The target is 4a-hydroxytetrahydrobiopterin dehydratase from Exiguobacterium: MARLNEYEVEERLERLQDWSVVDDEIVRTYTLASFPAALDFVQEVGSVAENLNHHPRIVIDYKNVTLAATTHDENGLTEKDFQLAEACDAI

The starting binder is a nanobody: QLQLVESGGGLVQAGGSMRLSCAASGSILYLRMGWHRQAPGKQRELVAAIGVFSIEYDDSVKGRFTISRDNTKNTVYLQMNSLKVEDTAVYYCARISLVPGRPTYWGQGTQVTVSS

Co-folded model of the target and the binder:
């Protein structure tokens, strides 16, 4: 999976909602209705990540869940990061 | 695509009980599942939802309805007790999105009619 250049990243980011680029990661914070709902969301993120064999950094701060995705082997963003973002947005 | 099939609806007298079932075509483990209902001329509304860590009920059914799941059978249940005429609606099983603005997936629905 090849590292995306800046134009390719911008193009894919335009198809997403509420994701942004921070350094070499794409990041989104989801606000859930409650802490149990945040845990339910994280559980589904885990299932998505295992199915895709691609895993984000997950931060749970009460009702807020932040997902950050990057492809370490490529030191940047690849199609896998955007596939993960799209799948998480479908939760 | 996950297919959802409801059953168990029908006619029941006020004060009675009824149990709805929802069979899913695949695994519901880790999914947020639920029941919605739609009375004639009204918008579809959430009745109950169940996730791994959360259970939620509409205020109008708290204490009367119980949502549960059997993950080995990929089945969701809604036990409805102390039924009222205002509970009359088509009840839909749903796979519920947690992300705002994402669509919920629905079954075909089952009619529940509560007579006075």
């Amino acid at each position: 999976m090849a590292r995306l250049n800046e134009y390719e990243v911008e193009e894919r980011l335009e198809r997403l909602q509420d994701w942004s680029v921070v350094d070499d990661e794409i990041v989104r914070t989801y606000t859930l209705a409650s802490f149990p709902a945040a845990l339910d969301f994280v559980q589904e993120v885990g299932s998505v990540a295992e199915n895709l064999n691609h895993h984000p950094r997950i931060v749970i701060d009460y009702k807020n869940v932040t997902l950050a995705a990057t492809t370490h082997d490529e030191n940047g963003l690849t199609e896998k990061d955007f596939q993960l973002a799209e799948a998480c947005d479908a939760i | 695509q996950l297919q959802l099939v409801e059953s168990g609806g029908g006619l029941v007298q006020a004060g009675g009980s009824m149990r709805l079932s929802c069979a899913a075509s695949g695994s519901i483990l880790y999914l947020r599942m639920g029941w919605h209902r739609q009375a004639p001329g009204k918008q579809r509304e959430l009745v109950a939802a169940i996730g791994v860590f959360s259970i939620e009920y509409d205020d109008s059914v708290k204490g009367r309805f119980t949502i549960s799941r059997d993950n080995t059978k990929n089945t969701v249940y809604l036990q409805m007790n102390s039924l009222k005429v205002e509970d009359t609606a088509v009840y839909y099983c749903a796979r519920i999105s947690l992300v705002p603005g994402r669509p919920t997936y629905w079954g075909q629905g089952t009619q529940v009619t509560v007579s006075s």

The site centers on a target helix carrying P36, L39, D40, F41, Q43 and E44, together with the chain's last residue, I91. The nanobody's CDR1 loop lies by Q43 and E44, CDR2 gathers around D40, and CDR3 reaches both E44 and I91. Numbering is sequential along each chain and follows no antibody scheme.

All structures and binding effects here are computed predictions, not experimental findings. Each design makes its replacements on the running best, which at first is the starting nanobody.

F53->L in the binder is predicted to weaken binding. In CDR2, F53 rests against target P36, L39 and D40, and its backbone hydrogen-bonds to D40. With leucine, the nanobody cannot be placed reliably, which suggests that a smaller hydrophobic side chain is a poor substitute for the broad ring.

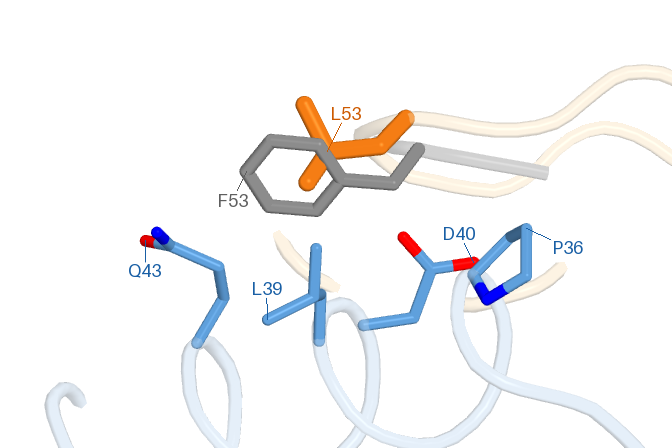
F53->L, with the old side chain in gray, the new one in orange, and target P36, L39, D40 and Q43 in blue. Only one of the repeated predictions is pictured each time, with dashes for its possible hydrogen bonds; the description keeps to bonds found in a majority of the models.

Predicted binding by the design with L29->P and T104->I surpasses that of the running best, and both replacements are carried forward. Neither position 29 in CDR1 nor 104 in CDR3 has a lasting target contact, before or after. Elsewhere, binder V99 gains contact with target F41 and loses its backbone hydrogen bond to I91. An indirect effect on loop shape is plausible, but neither replacement can be credited alone.

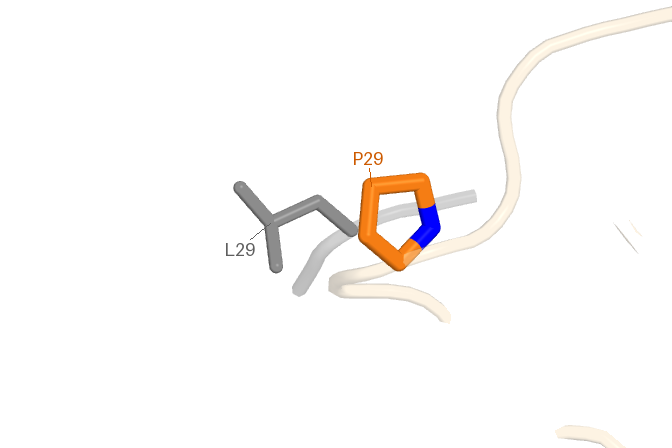
L29->P, with no target residue near enough to draw.

V52->I seems to hurt modelled binding. The CDR2 valine touches target Q43 and bonds to D40 through its backbone. Isoleucine adds just one carbon, yet leaves the binding arrangement uncertain, so there are no new contacts to explain the loss.

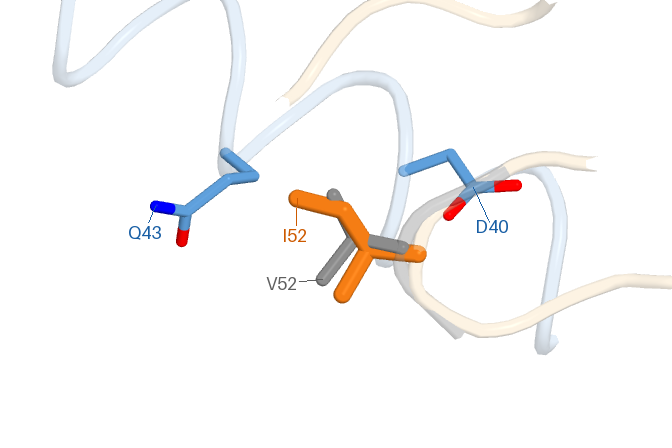
V52->I beside target D40 and Q43.

When R95->E is introduced, the complex is predicted to be far weaker. R95 in CDR3 forms a salt bridge with target E44 and a hydrogen bond to the backbone of I91. The variant has no dependable placement, probably because glutamate turns attraction to an acidic patch into repulsion.

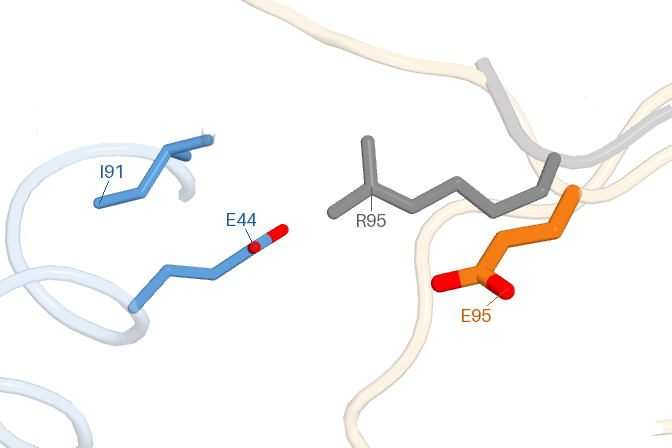
R95->E beside target E44 and I91.

Under R32->Y, the interface is expected to become neither stronger nor weaker, so the running best stands. The CDR1 arginine only grazes target A37, D40 and E44. Tyrosine bonds to E44 through its backbone, and binder V99 regains its backbone bond with target I91, but these bring no clear advantage.

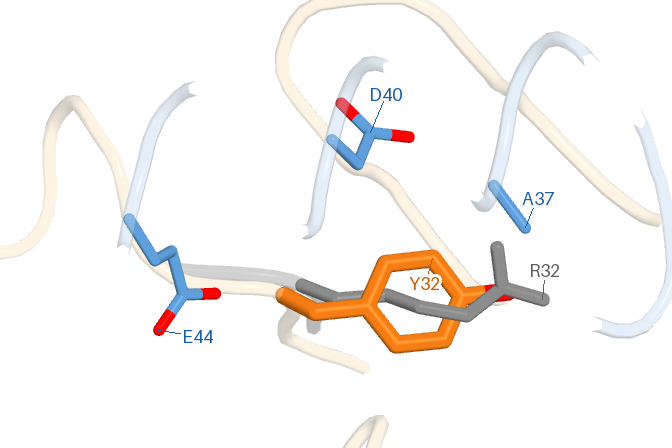
R32->Y near target A37, D40 and E44.

Compared with the running best, P100->L is predicted to bind better, and it is kept. The CDR3 proline brushes target T31, while leucine has no persistent partner. Next door, however, binder V99 recovers its backbone hydrogen bond with target I91. Removing the proline ring may let the loop settle more comfortably against the end of the target chain.

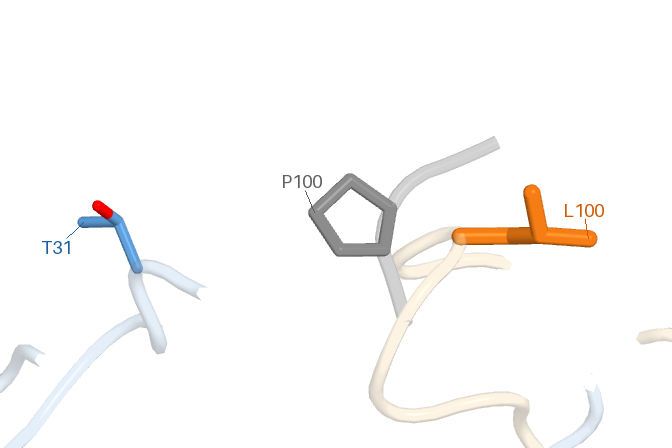
P100->L near target T31.

Y30->F in the binder leaves predicted binding about as it is, and is not adopted. Either ring at this CDR1 position leans on target Q43, so the tyrosine hydroxyl appears to add little here.

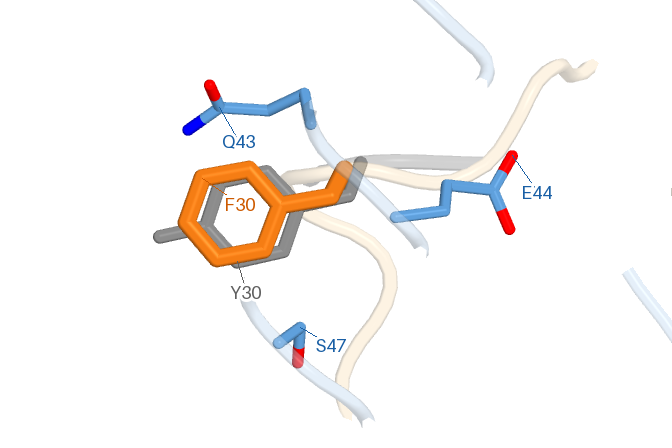
Binder Y30->F beside target Q43, E44 and S47.

Computed binding by the L31->D design resembles that of the running best, so leucine stays. This CDR1 residue makes only glancing contact with target E44. Aspartate puts a negative charge near that glutamate without evident cost, perhaps because water screens the repulsion.

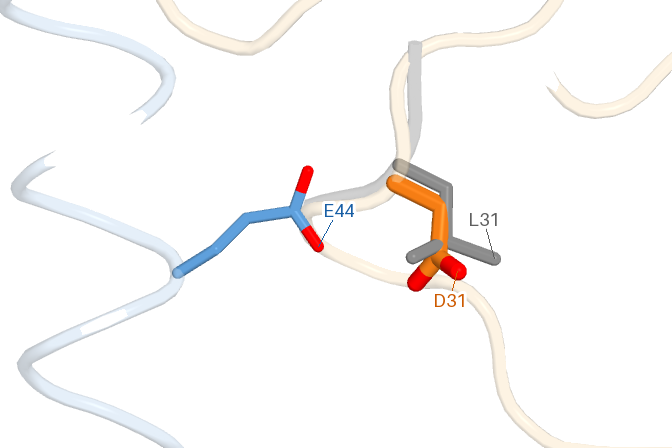
L31->D near target E44.

Combining L31->D with L100->P seems to hurt predicted binding badly. Binder L31 only skims target E44 and L100 has no stable contact, yet the variant finds no convincing position on the target. Since the aspartate alone is tolerated, the returning proline is implicated, possibly by making the nearby like charges harder to accommodate.

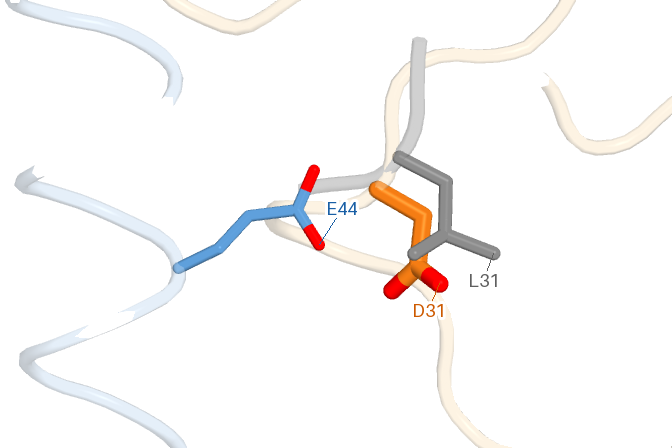
L31->D, from the paired replacement, near target E44.

When L31->K and V52->H are introduced, the modelled complex is about as tight as before, and neither is kept. Lysine lies against target E44, while histidine retains the backbone bond to D40 and touches Q43. The added contact yields no net gain, though one replacement could be masking the other.

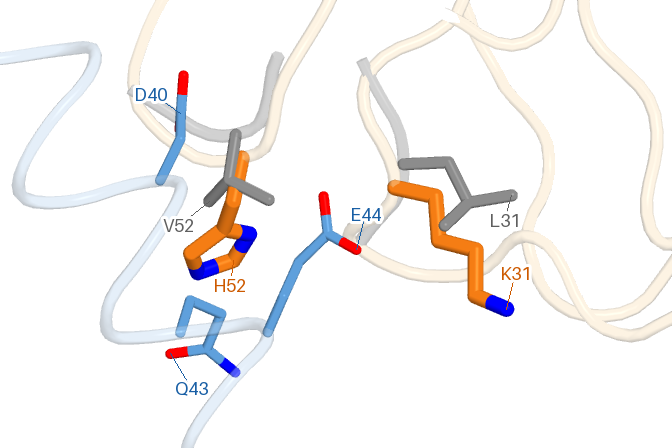
V52->H and L31->K beside target D40, Q43 and E44.

Under R32->Y, now tried with L100 in place, the interface is predicted to become far stronger, and this design becomes the running best. Where arginine scarcely reaches target E44, tyrosine makes a backbone hydrogen bond to it. The backbones of binder Y30 and S54 also gain bonds, to target Q43 and D40 respectively, suggesting that the ring helps seat both CDR1 and CDR2. The earlier, neutral R32->Y design differs only in having P100, so a replacement's value can depend on a residue in another loop.

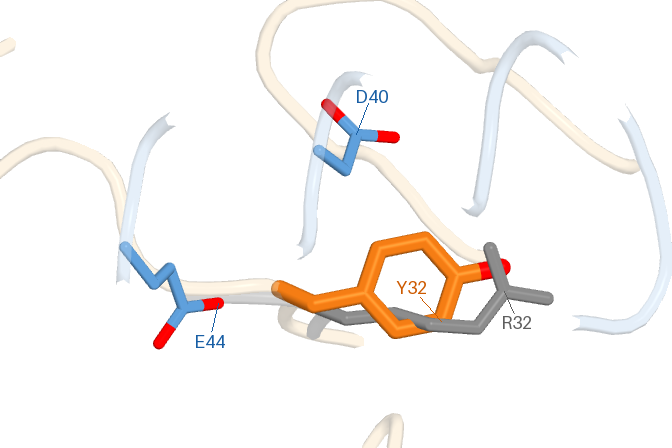
R32->Y beside target D40 and E44.

Against the new running best, Y32->Q with V52->L is computed to bind far worse. Glutamine loses the backbone bond to target E44, and binder Y30 loses its bond to Q43. Leucine preserves valine's contacts with target D40 and Q43. That pattern points toward position 32, although the pair does not isolate it.

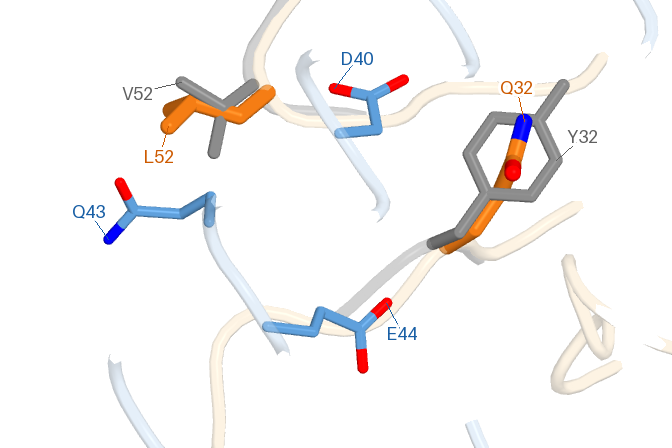
V52->L and Y32->Q beside target D40, Q43 and E44.

F53->N in the binder greatly weakens predicted binding. Asparagine keeps the backbone bond to target D40, adds a side-chain bond to it and still touches L39, but gives up the ring's packing against P36, D40 and Q43. Binder S54 loses its P36 contact and its backbone bond to D40, while binder Y30 loses its bond to Q43 and gains contact with E44. An extra polar bond apparently cannot replace a broad aromatic surface.

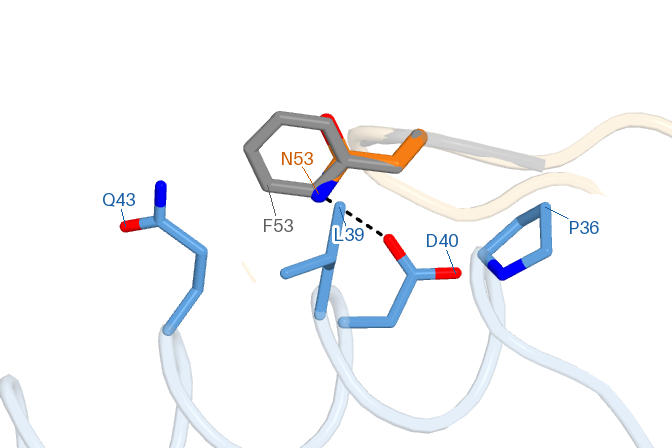
F53->N beside target P36, L39, D40 and Q43.

Expected binding by the design with V52->P and R95->T trails far behind that of the running best. Proline touches target D40 but has no backbone NH to donate to it, and threonine loses the salt bridge to E44. The backbone bonds from binder Y30 and Y32 disappear too. Either replacement could account for much of the damage.

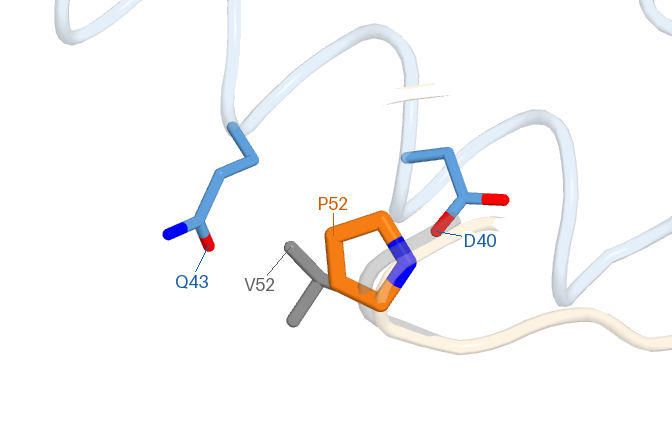
V52->P beside target D40 and Q43.

V52->Y seems to hurt binding in the prediction. Like valine, tyrosine bonds to target D40 through its backbone and rests against Q43, but binder Y30 loses its hydrogen bond to Q43. The ring may disturb how the two loops share that residue, though size alone is a doubtful explanation, given that histidine is tolerated alongside K31.

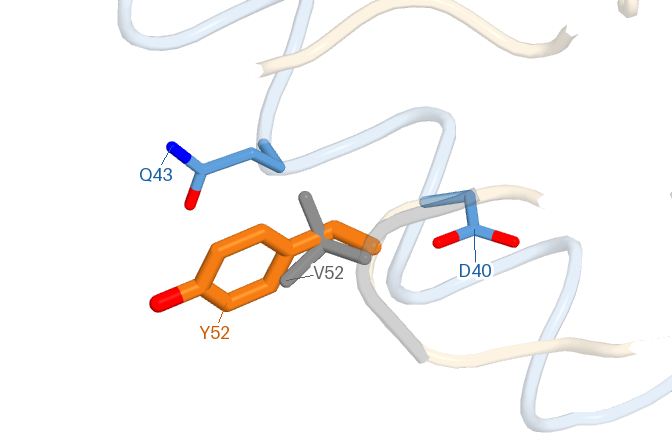
V52->Y beside target D40 and Q43.

When G51->Y and S54->N are introduced, the predicted complex is much weaker. In CDR2, G51 lightly touches target D40, while S54 meets P36 and bonds to D40 through both backbone and side chain. No trustworthy arrangement emerges for the variant. Both replacements add bulk and may crowd the loop around D40, but their effects cannot be separated.

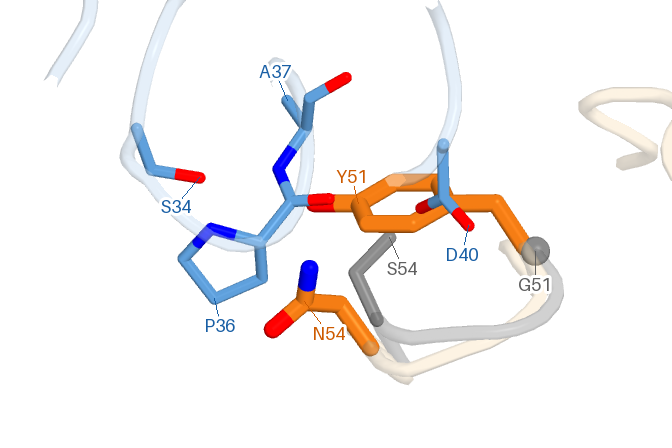
S54->N and G51->Y, laid onto the earlier design's pose, near target S34, P36, A37 and D40.

Under binder Y30->F and L98->I, the interface is expected to weaken. F30 still touches target Q43 but lacks the backbone bond to it. In CDR3, isoleucine keeps leucine's contacts with target D40, F41 and I91, and also reaches target L32. Y30->F alone is neutral in an earlier background, which casts some suspicion on isoleucine's shape, but the lost hydrogen bond could matter as well.

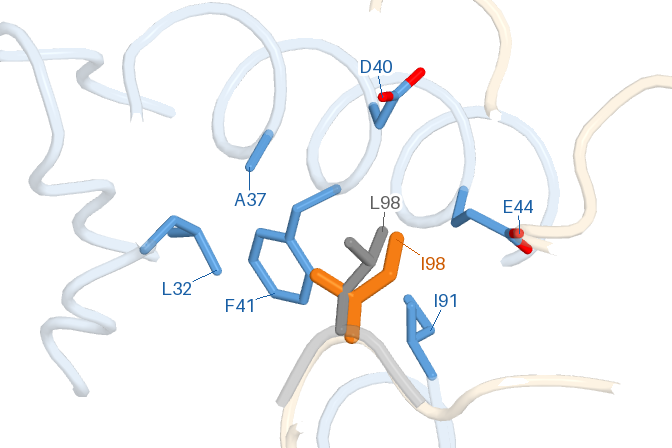
L98->I among target L32, A37, D40, F41, E44 and I91.

Relative to the running best, Y32->D is predicted to bind far worse. Tyrosine's backbone bonds to target E44, whereas the aspartate design has no well-defined docking position. Losing the ring and bringing a negative charge toward target D40 and E44 probably both count against it.

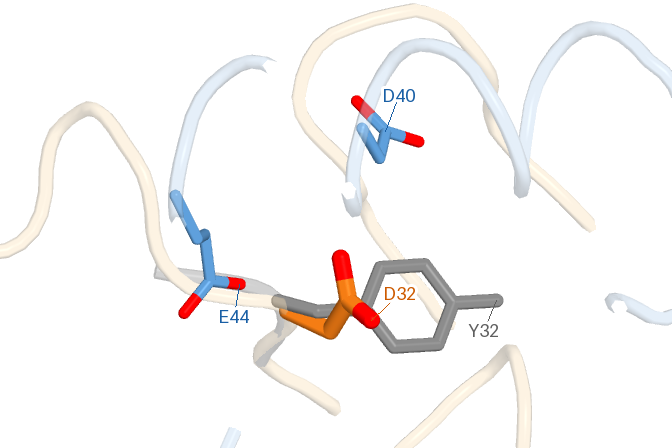
Y32->D, laid onto the earlier design's pose, near target D40 and E44.

Y32->K in the binder sharply weakens computed binding. Lysine keeps the backbone bond to target E44, and binder L31 gains contact with that residue, but binder Y30 and S54 lose their backbone bonds to Q43 and D40. These are the bonds that arrive with tyrosine, so the ring's support of the surrounding loops seems worth more than a complementary charge.

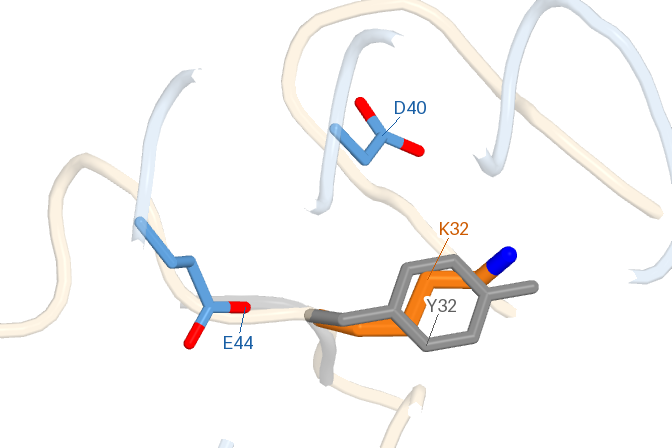
Y32->K beside target D40 and E44.

The best design overall carries L29->P, R32->Y, P100->L and T104->I. It is predicted to bind far better than the start, with a confidently modelled interface.

Its sequence is: QLQLVESGGGLVQAGGSMRLSCAASGSIPYLYMGWHRQAPGKQRELVAAIGVFSIEYDDSVKGRFTISRDNTKNTVYLQMNSLKVEDTAVYYCARISLVLGRPIYWGQGTQVTVSS

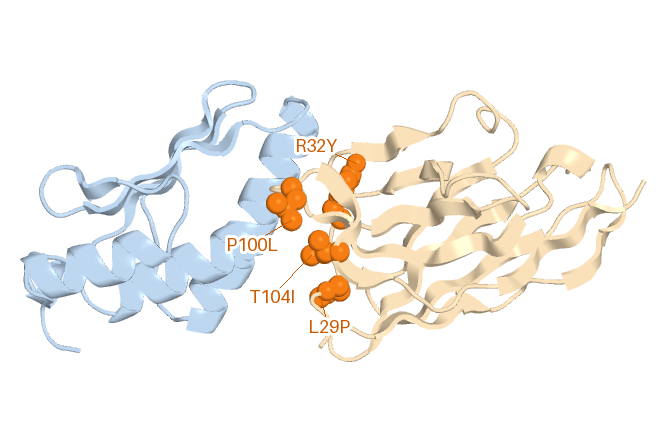
The whole final complex, with the target in pale blue, the binder in pale orange, and side chains that differ from the start as orange spheres.

The predictions favor a binder that meets this target's acidic helix with well-placed backbone hydrogen bonds and a specific positive charge. Binder V52, F53 and S54 surround target D40, the backbones of binder Y30 and Y32 engage Q43 and E44, and R95 supplies the salt bridge to E44. Position 53 does best with an aromatic ring spread over target P36 and L39, and position 32 with tyrosine, whose advantage appears once leucine replaces proline at 100. Nothing tried improves on tyrosine at binder position 30 or valine at 52.

In CDR3, the favored design uses S97, L98 and V99 to hydrogen-bond to the backbone of target I91. Hydrophobic L98 and V99 cover target F41 and I91, and V99 also reaches target Y30. The predictions argue against an acid at binder position 95, a charged replacement for Y32, a smaller nonaromatic residue at 53, isoleucine or tyrosine at 52, proline at 100, and enlarging 51 and 54 together.